# Reading a nanobody interface with a tetratricopeptide repeat protein

The starting design was a nanobody set against a largely helical surface of its target, a tetratricopeptide repeat protein. All structures and binding outcomes here were computed, and none was measured.

Target sequence: MSRIEKLLEFMKTSGKDSFLQHALALEYIKVDKDEEARKLFNELLLREPTYIGSYYHLGKLLERVADFDKAIRIYKRGMEEAKKAGDQHSYNELQGALEDLEE

Starting nanobody: EVQVVESGGGLVQPGGSLRLSCAASGFSSSIVVDLFAWYRQAPGNQHERVAIIRLGGSTDYRDSVKGRFTISRDNAKNTGYLQMNSLKSEDTAVYYCATLLRRRSGSGDEKTYWGQGTQVTVSS

Here is the predicted structure of the unmutated complex.
């Protein structure tokens, strides 16, 4: 059974769960299902804006489709949430992605 | 190969305590465990998230376990822990450890891994 199939089975028996949605989105990225991954991250972050680890991946997905304006907004939003949570690692990663994009 | 192995389950009386461990191994020093999460499932029931701890130390708990369970981690050993106190019969389940692994610098190679589960039984 594939990793995606296992995650979908697990999610059938649980409610909306940000870790599971994030995990599934990562698997979709690996198999070039970027649209599916983007939908998961959007739903996740709408429900739980404090799920900081998803912002970087959503921003990278937006870059891949050349939606650079939205990617910038997503990176900045993630930096705001990381700052509020004291999550220096995520803040630095998002800042680096933002700086690379604005160069 | 990345491995995630739970231990510490067992049979305990109501009001008792258990400490679960989740050891992550099989990866180079360029990889870190970004988070540990504990899920549980009793037969015939849904999986539910019990607790989560991120590398930076932030935690979240299911309401029904707040004040009774404590999640922690030892980053040097790549091991997460769930200290379960004041156990009740409703805590009886198979407990699964979930992990998110990533590069130390950034989110490259980010992937989730699950253990096989450890049984916790609370009965008199």
């Amino acid at each position: 059974m594939s990793r995606i199939e296992k995650l979908l089975e697990f999610m059938k028996t649980s409610g909306k769960d940000s870790f599971l949605q994030h995990a599934l989105a990562l698997e979709y990225i690996k198999v070039d299902k970027d649209e599916e991954a983007r939908k998961l991250f959007n739903e996740l972050l709408l429900r739980e804006p404090t799920y900081i680890g998803s912002y970087y991946h959503l921003g990278k997905l937006l870059e891949r489709v050349a939606d650079f304006d939205k990617a910038i907004r997503i990176y900045k939003r993630g930096m705001e949430e990381a700052k509020k949570a004291g999550d220096q690692h995520s803040y630095n990663e998002l800042q680096g992605a933002l700086e690379d994009l604005e160069e | 190969e990345v491995q995630v192995v739970e231990s510490g389950g067992g049979l305990v009386q109501p009001g008792g305590s258990l400490r679960l461990s989740c050891a992550a191994s099989g990866f180079s020093s360029s990889i870190v465990v970004d988070l540990f999460a504990w899920y549980r499932q009793a037969p015939g029931n849904q999986h539910e998230r019990v607790a989560i701890i991120r590398l930076g130390g932030s935690t979240d708990y299911r309401d029904s376990v707040k004040g009774r369970f404590t999640i922690s981690r030892d980053n040097a050993k790549n091991t997460g822990y769930l200290q379960m106190n004041s156990l009740k019969s409703e805590d009886t389940a198979v407990y699964y450890c979930a992990t998110l692994l990533r590069r130390r610098s950034g989110s490259g190679d980010e992937k989730t891994y699950w253990g096989q589960g450890t049984q916790v039984t609370v009965s008199s």

Residues are numbered sequentially along each chain, without an antibody numbering scheme.

The binder used its framework as well as its CDR1 and CDR3 loops. Its Leu35, Tyr39, Ala98, Thr112 and Trp114 gathered around target Phe19, with Tyr39 and Trp114 also covering target Phe10 and Leu20. Framework Gln46 and His47 lay against target Thr13, and Arg49 formed a salt bridge with target Asp17. Along CDR3, Arg102 met target His89, Ser107 met target Tyr56 and Glu93, Glu110 reached target His22 and His57, and Lys111 lay beside target Arg3.

## Mutant 1: tyrosine in place of Glu110

With tyrosine in place of Glu110, the nanobody was predicted to bind far more weakly. The glutamate had hydrogen-bonded to target His22 and His57, rested against target Leu26 and made a backbone hydrogen bond to target Lys30. The mutant could not be placed reliably, so its contacts were unknown, but a bulky ring plausibly could not stand in for a carboxylate serving two histidines. The start remained the running best.

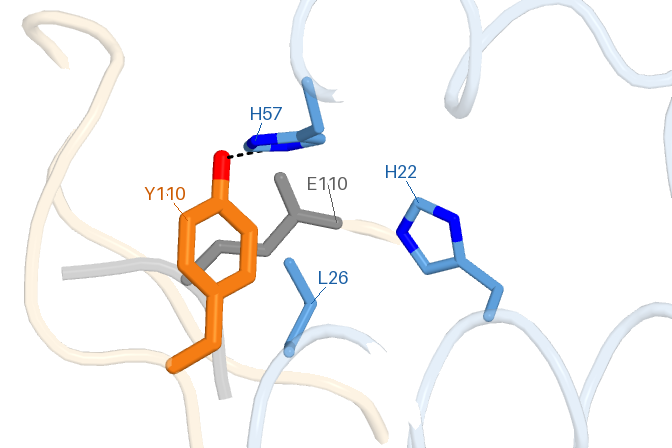
Tyrosine (orange) in place of binder Glu110 (gray), with target His22, Leu26 and His57 in blue. Only one of the repeated predictions is pictured each time, with dashes for its possible hydrogen bonds; some don't hold up in repeat predictions, and the text doesn't count them.

## Mutant 2: tyrosine in place of Glu110, asparagine in place of Thr112

Tyrosine in place of Glu110, together with asparagine in place of Thr112, seemed to diminish predicted affinity sharply. Thr112 had hydrogen-bonded to target Arg3 and leaned on target Phe19 and Ala23. No dependable bound structure emerged, and neither edit was kept. Since the tyrosine alone had already been so costly, the asparagine's effect could not be read.

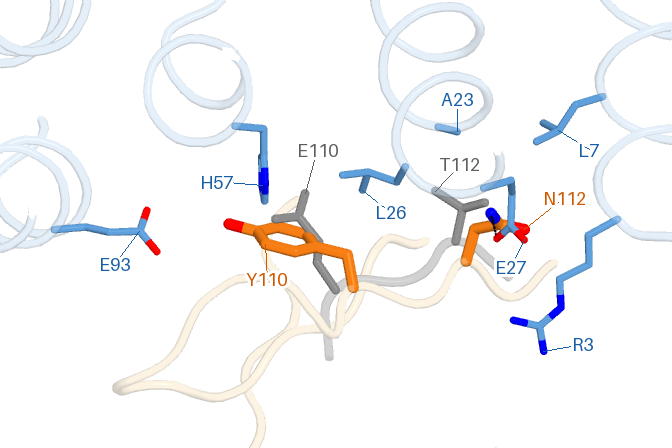
Tyrosine and asparagine in place of binder Glu110 and Thr112, with target residues including Arg3, Ala23, Leu26 and His57.

## Mutant 3: leucine in place of Ser107

For leucine in place of Ser107, the computed verdict was a loss. Serine had hydrogen-bonded to target Glu93 through both side chain and backbone. Leucine still touched target Tyr56 and gained a backbone hydrogen bond to target His57, but merely rested against Glu93, and some framework contacts shifted. A hydroxyl probably suited that carboxylate better than a hydrocarbon did, and serine stayed.

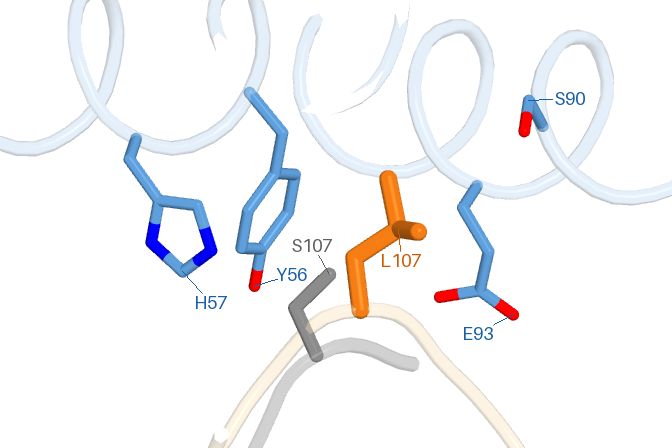
Leucine in place of binder Ser107, with target Tyr56, His57, Ser90 and Glu93.

## Mutant 4: valine in place of Thr112

Valine in place of Thr112 gave a binder predicted to be better than the running best. Valine has nearly the same shape, with a methyl where threonine has a hydroxyl. It gave up the side-chain hydrogen bond to target Arg3, but kept the backbone one and its seat on target Phe19 and Ala23. Those nonpolar neighbours may have preferred a wholly nonpolar partner.

Elsewhere, binder Ile52 reached target Phe19, binder Tyr96 reached target Phe10, and binder Trp114 traded target Phe19 for Lys6. Binder His47 lost its backbone-to-backbone bond with target Thr13. This mutant became the running best.

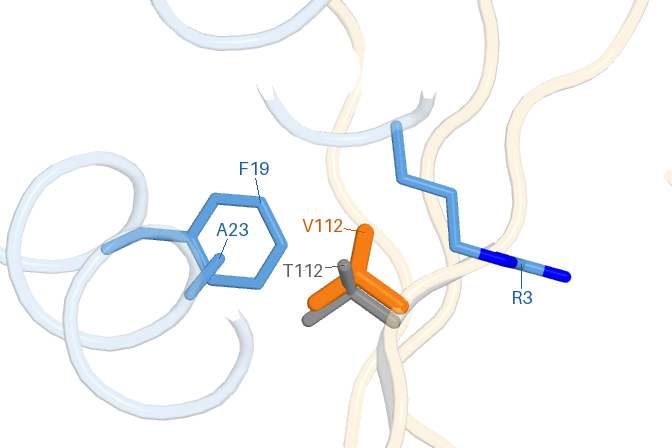
Valine in place of binder Thr112, with target Arg3, Phe19 and Ala23.

## Mutant 5: tyrosine in place of Glu110

Tyrosine in place of Glu110 was evaluated again, now alongside Val112, and it badly hurt modelled binding. Once more, a design bonded to target His22 and His57 gave way to one with no trustworthy placement. The improvement two residues away did not offset the damage, so glutamate was retained.

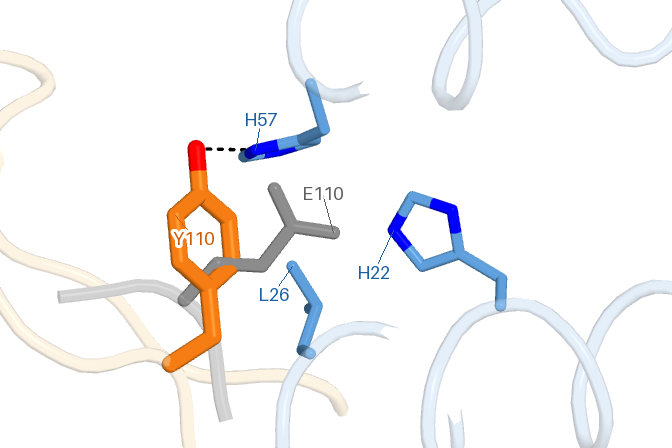
Tyrosine in place of binder Glu110, with target His22, Leu26 and His57.

## Mutant 6: isoleucine in place of Val33, glutamine in place of Glu110

With isoleucine in place of Val33 and glutamine in place of Glu110, the nanobody was expected to bind much more weakly. Its position on the target was uncertain, and both edits were dropped. Val33 in CDR1 had made no lasting target contact, which cast suspicion on the glutamine. An amide keeps glutamate's size but removes its charge, which the target histidines may have favored, although the paired edits left that unproven.

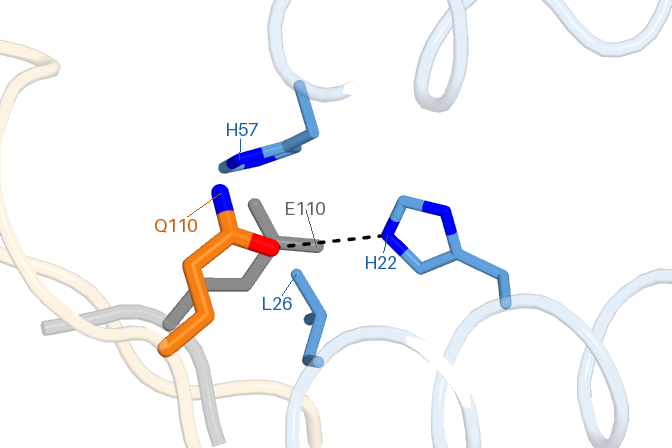
Glutamine in place of binder Glu110, with target His22, Leu26 and His57.

## Mutant 7: threonine in place of Leu100, leucine in place of Arg102

Threonine in place of Leu100 and leucine in place of Arg102 appeared to cut predicted affinity severely. Leu100 had only grazed target Phe19, His22 and Leu26, while Arg102 had lain against target His89 and hydrogen-bonded to it. A leucine side chain cannot make that bond, but without a reliable structure or separate edits, the loss could not be apportioned. Neither edit was carried forward.

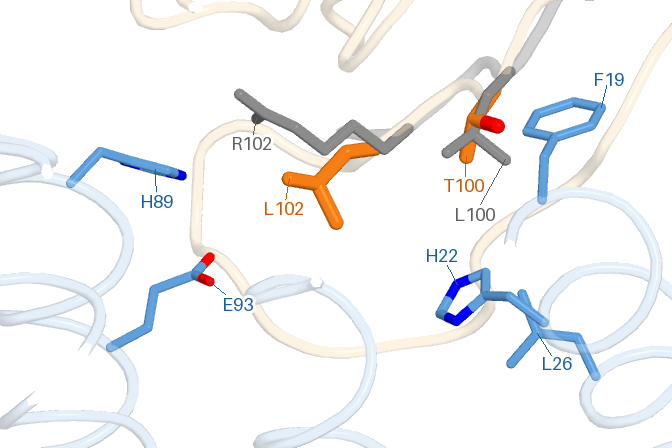
Threonine and leucine in place of binder Leu100 and Arg102, with target Phe19, His22, Leu26, His89 and Glu93.

## Mutant 8: asparagine in place of Lys111

Asparagine in place of Lys111 was assessed, and the predicted verdict was a gain. Lysine had held its positive charge near target Arg3 and Lys30 with no compensating salt bridge. Asparagine hydrogen-bonded to both, so the benefit probably came from replacing uncompensated repulsion with favorable polar contacts. Two backbone hydrogen bonds disappeared, from binder Ser107 to target Glu93 and from binder Glu110 to target Lys30. Asn111 joined Val112 in the running best.

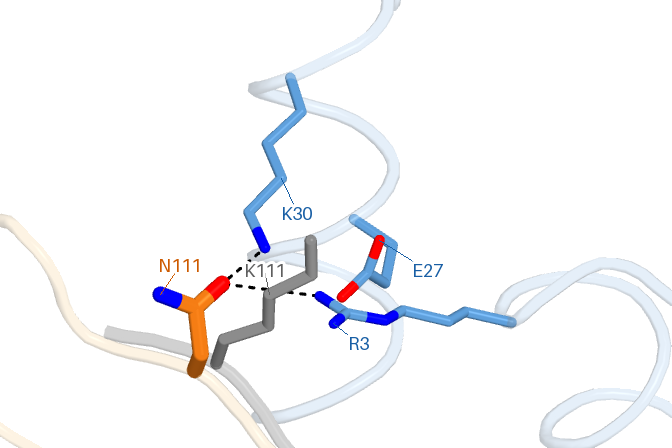
Asparagine in place of binder Lys111, with target Arg3, Glu27 and Lys30.

## Mutant 9: phenylalanine in place of Arg102

Phenylalanine in place of Arg102 made a far poorer predicted binder than the running best. The ring preserved contact with target His89 but could not hydrogen-bond to it, suggesting that packing alone was insufficient there. Arginine stayed.

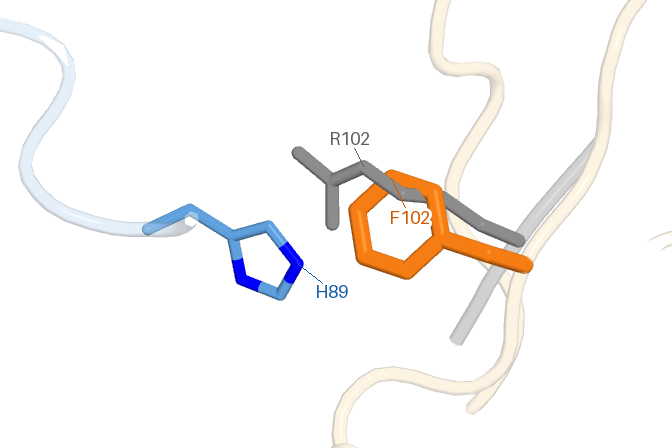
Phenylalanine in place of binder Arg102, with target His89.

## Mutant 10: phenylalanine in place of Leu35

Binding was modelled for phenylalanine in place of Leu35, which hurt it greatly. Both side chains at this CDR1 position touched target Phe19. Binder Glu110 regained its backbone bond to target Lys30, while binder Trp114 lost a contact with target Leu7. The larger ring may have crowded the interface, though these small shifts hardly explained so large a loss. The edit was discarded.

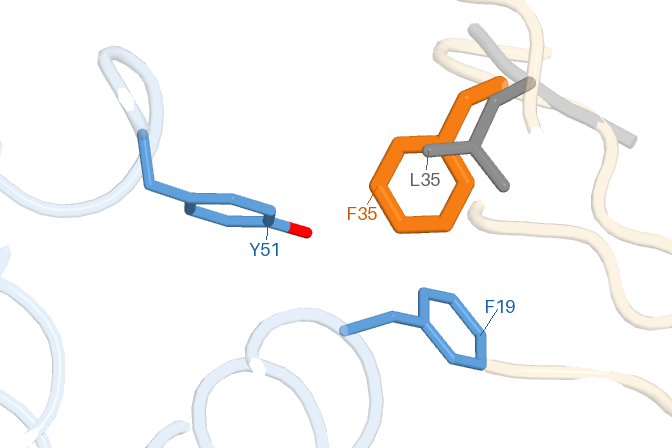
Phenylalanine in place of binder Leu35, with target Phe19 and Tyr51.

## Mutant 11: glutamine in place of Asp34, lysine in place of Asn111

With glutamine in place of Asp34 and lysine in place of Asn111, computed binding was far weaker. Neither residue at binder position 34 engaged the target consistently. Lysine removed asparagine's hydrogen bonds and returned a positive charge beside target Arg3 and Lys30, although binder Ser107 recovered its backbone bond to target Glu93. Undoing mutant 8 probably contributed, but an indirect cost from the glutamine remained possible. The running best was unchanged.

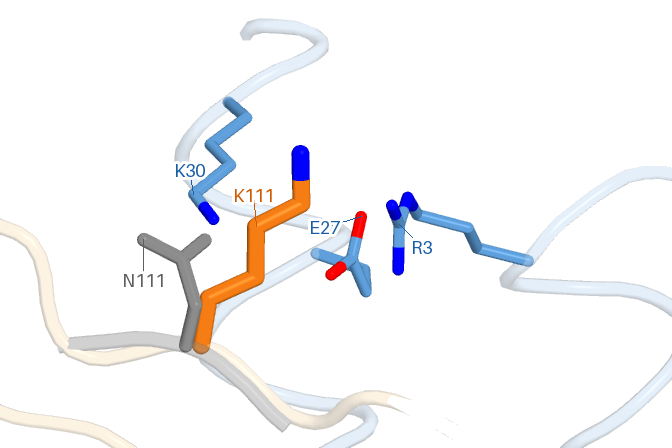
Lysine in place of binder Asn111, with target Arg3, Glu27 and Lys30.

## Mutant 12: valine in place of Ile52

Valine in place of Ile52 seemed to diminish modelled affinity. In the running best, this CDR2 isoleucine just brushed target Phe19. Valine, one carbon smaller, had no persistent target contact. Even light packing on that ring apparently counted, and isoleucine was kept.

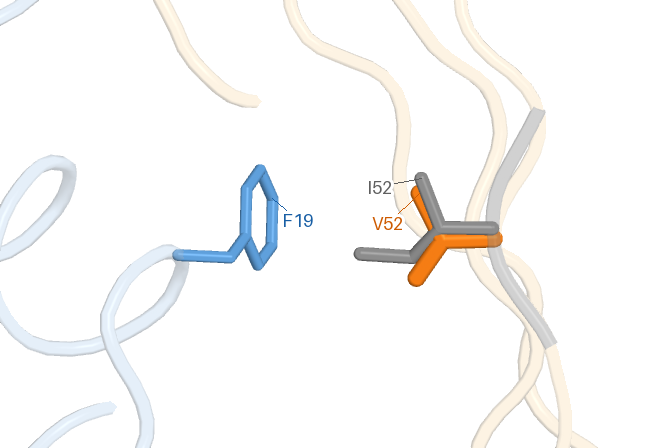
Valine in place of binder Ile52, with target Phe19.

## Mutant 13: methionine in place of Glu110

For methionine in place of Glu110, the computed verdict was a heavy loss. No credible binding arrangement was obtained. Methionine could in principle lie against target Leu26, but it is a poor substitute for a carboxylate hydrogen-bonding to target His22 and His57. The result suggested that tyrosine's trouble had gone beyond bulk, and Glu110 remained.

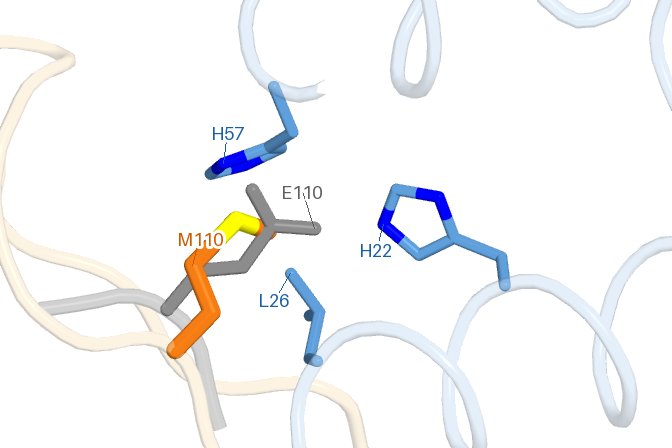
Methionine in place of binder Glu110, with target His22, Leu26 and His57.

## Mutant 14: glutamate in place of Tyr113

Glutamate in place of Tyr113 gave a binder predicted to be on par with the running best. The CDR3 tyrosine had rested against target Arg3, and glutamate formed a salt bridge with it instead. Charged groups must shed water to pair, so the bridge may only have repaid the lost packing. The edit was not adopted.

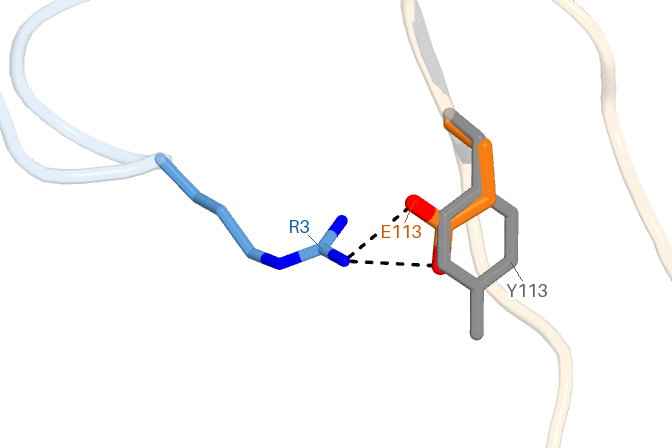
Glutamate in place of binder Tyr113, with target Arg3.

## Mutant 15: tyrosine in place of Arg102

Tyrosine in place of Arg102 was evaluated, and it hurt predicted binding. Despite its hydroxyl, tyrosine lay against target His89 without reproducing arginine's hydrogen bond. Its rigid ring perhaps could not aim the polar group where the flexible arginine had. The running best stood.

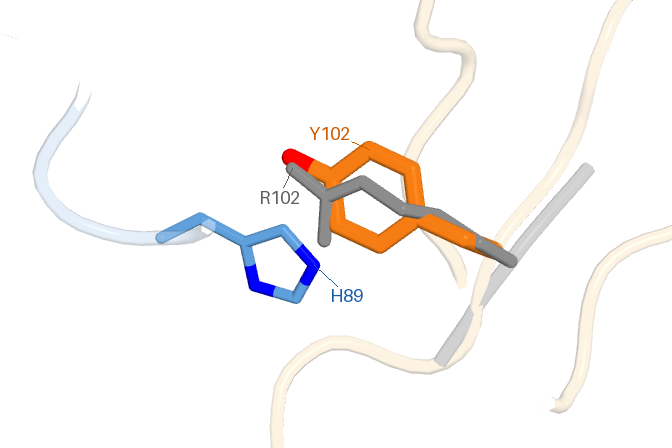
Tyrosine in place of binder Arg102, with target His89.

## Mutant 16: isoleucine in place of Leu35, aspartate in place of Gly108

With isoleucine in place of Leu35 and aspartate in place of Gly108, the nanobody was predicted to bind more strongly. Isoleucine maintained contact with target Phe19, which binder Ala37 now also touched. In CDR3, glycine had only skimmed target Glu93, whereas aspartate hydrogen-bonded to target Tyr56, and binder Ser107 regained its backbone bond to target Glu93. Snugger packing, the added bonds or both could have been responsible. The two edits entered the running best together.

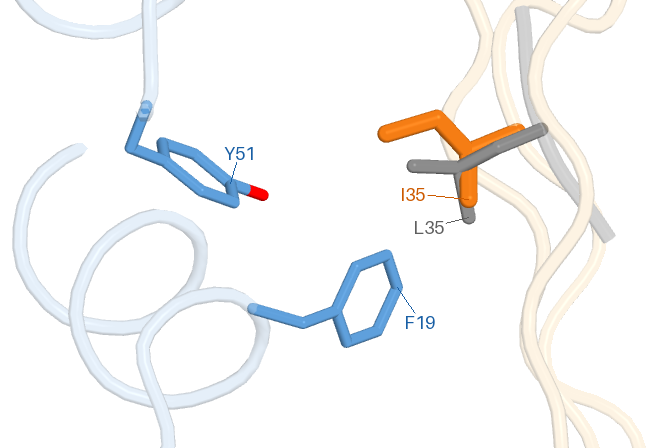
Isoleucine in place of binder Leu35, with target Phe19 and Tyr51.

## Mutant 17: arginine in place of Asn111

Arginine in place of Asn111 seemed to enhance computed affinity. By this stage, asparagine hydrogen-bonded only to target Lys30. Like lysine, arginine brought positive charge close to target Arg3 and Lys30, but it lay against both and formed a salt bridge with target Glu27, which lysine had not done. Its longer reach and broad guanidinium group plausibly gained enough to outweigh the repulsion. Arg111 was carried forward.

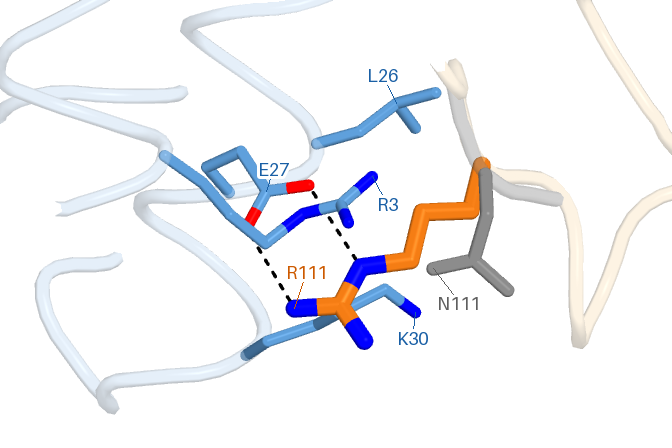
Arginine in place of binder Asn111, with target Arg3, Leu26, Glu27 and Lys30.

## Mutant 18: phenylalanine in place of Arg104

Phenylalanine in place of Arg104 was assessed, and the predicted verdict was neutral. Both residues made only glancing contact with target His89, so this CDR3 position was probably too peripheral for the change in chemistry to matter. Arg104 was left in place.

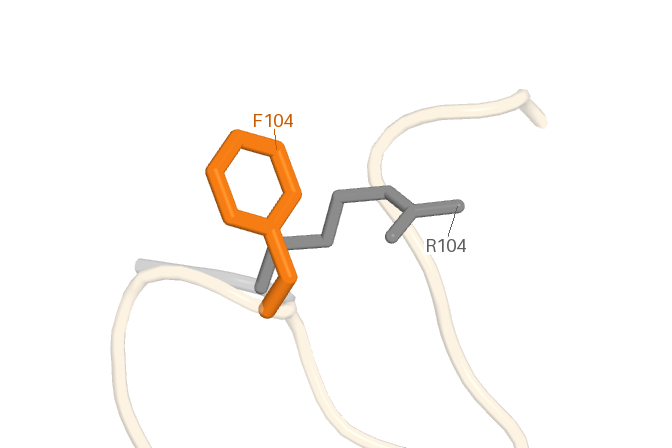
Phenylalanine in place of binder Arg104, with no target residue near enough to be drawn.

## Mutant 19: phenylalanine in place of Arg102

Phenylalanine in place of Arg102, tried in the updated design, gave a poorer predicted binder than the running best. As in mutant 9, the ring touched target His89 without hydrogen-bonding, which again seemed the likely cost. Binder Leu100 settled against target His22, but binder Asp108 lost its packing with target Tyr56. Arginine was retained.

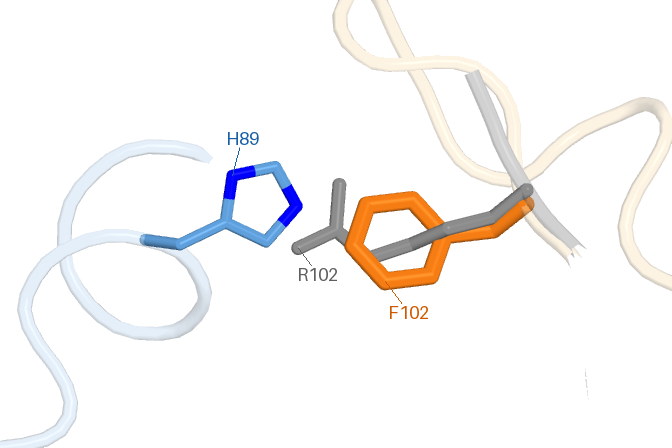
Phenylalanine in place of binder Arg102, with target His89.

## The best design and what the target wants

Mutant 17 was the best overall, with a confidently modelled interface and far better predicted binding than the start. It carried isoleucine in place of Leu35, aspartate in place of Gly108, arginine in place of Lys111 and valine in place of Thr112.

Final nanobody: EVQVVESGGGLVQPGGSLRLSCAASGFSSSIVVDIFAWYRQAPGNQHERVAIIRLGGSTDYRDSVKGRFTISRDNAKNTGYLQMNSLKSEDTAVYYCATLLRRRSGSDDERVYWGQGTQVTVSS

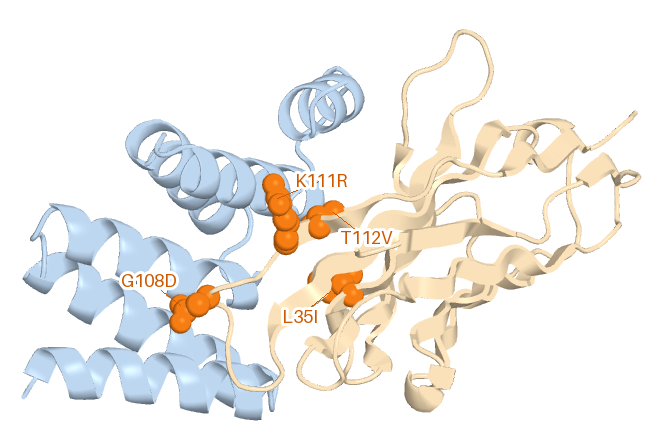
The whole final complex, with the target pale blue, the binder pale orange and the side chains that differ from the start as orange spheres.

The predictions favored a closely fitted nonpolar cover for target Phe10, Phe19, Leu20 and Ala23. Binder Ile35, Ala37, Tyr39, Ile52, Tyr96, Ala98, Val112 and Trp114 supplied most of it, with single edits supporting valine at 112 and isoleucine at 52. The framework's polar contacts with target Thr13 and Asp17 persisted but were never tested directly.

Along CDR3, they favored specific polar partners: glutamate at 110 for target His22 and His57, arginine at 102 for target His89, and serine at 107 for target Glu93. At 111, arginine reaching target Glu27 fared best, followed by asparagine and then lysine. Aspartate at 108, bonded to target Tyr56, was supported only in combination with Ile35. Binder positions 104 and 113 each tolerated the one substitution tried.

On these predictions, a binder should avoid losing the carboxylate at 110, placing aromatic rings at 35 or 102, putting leucine at 107, shortening the side chain at 52, or leaving a positive charge at 111 without an acidic partner.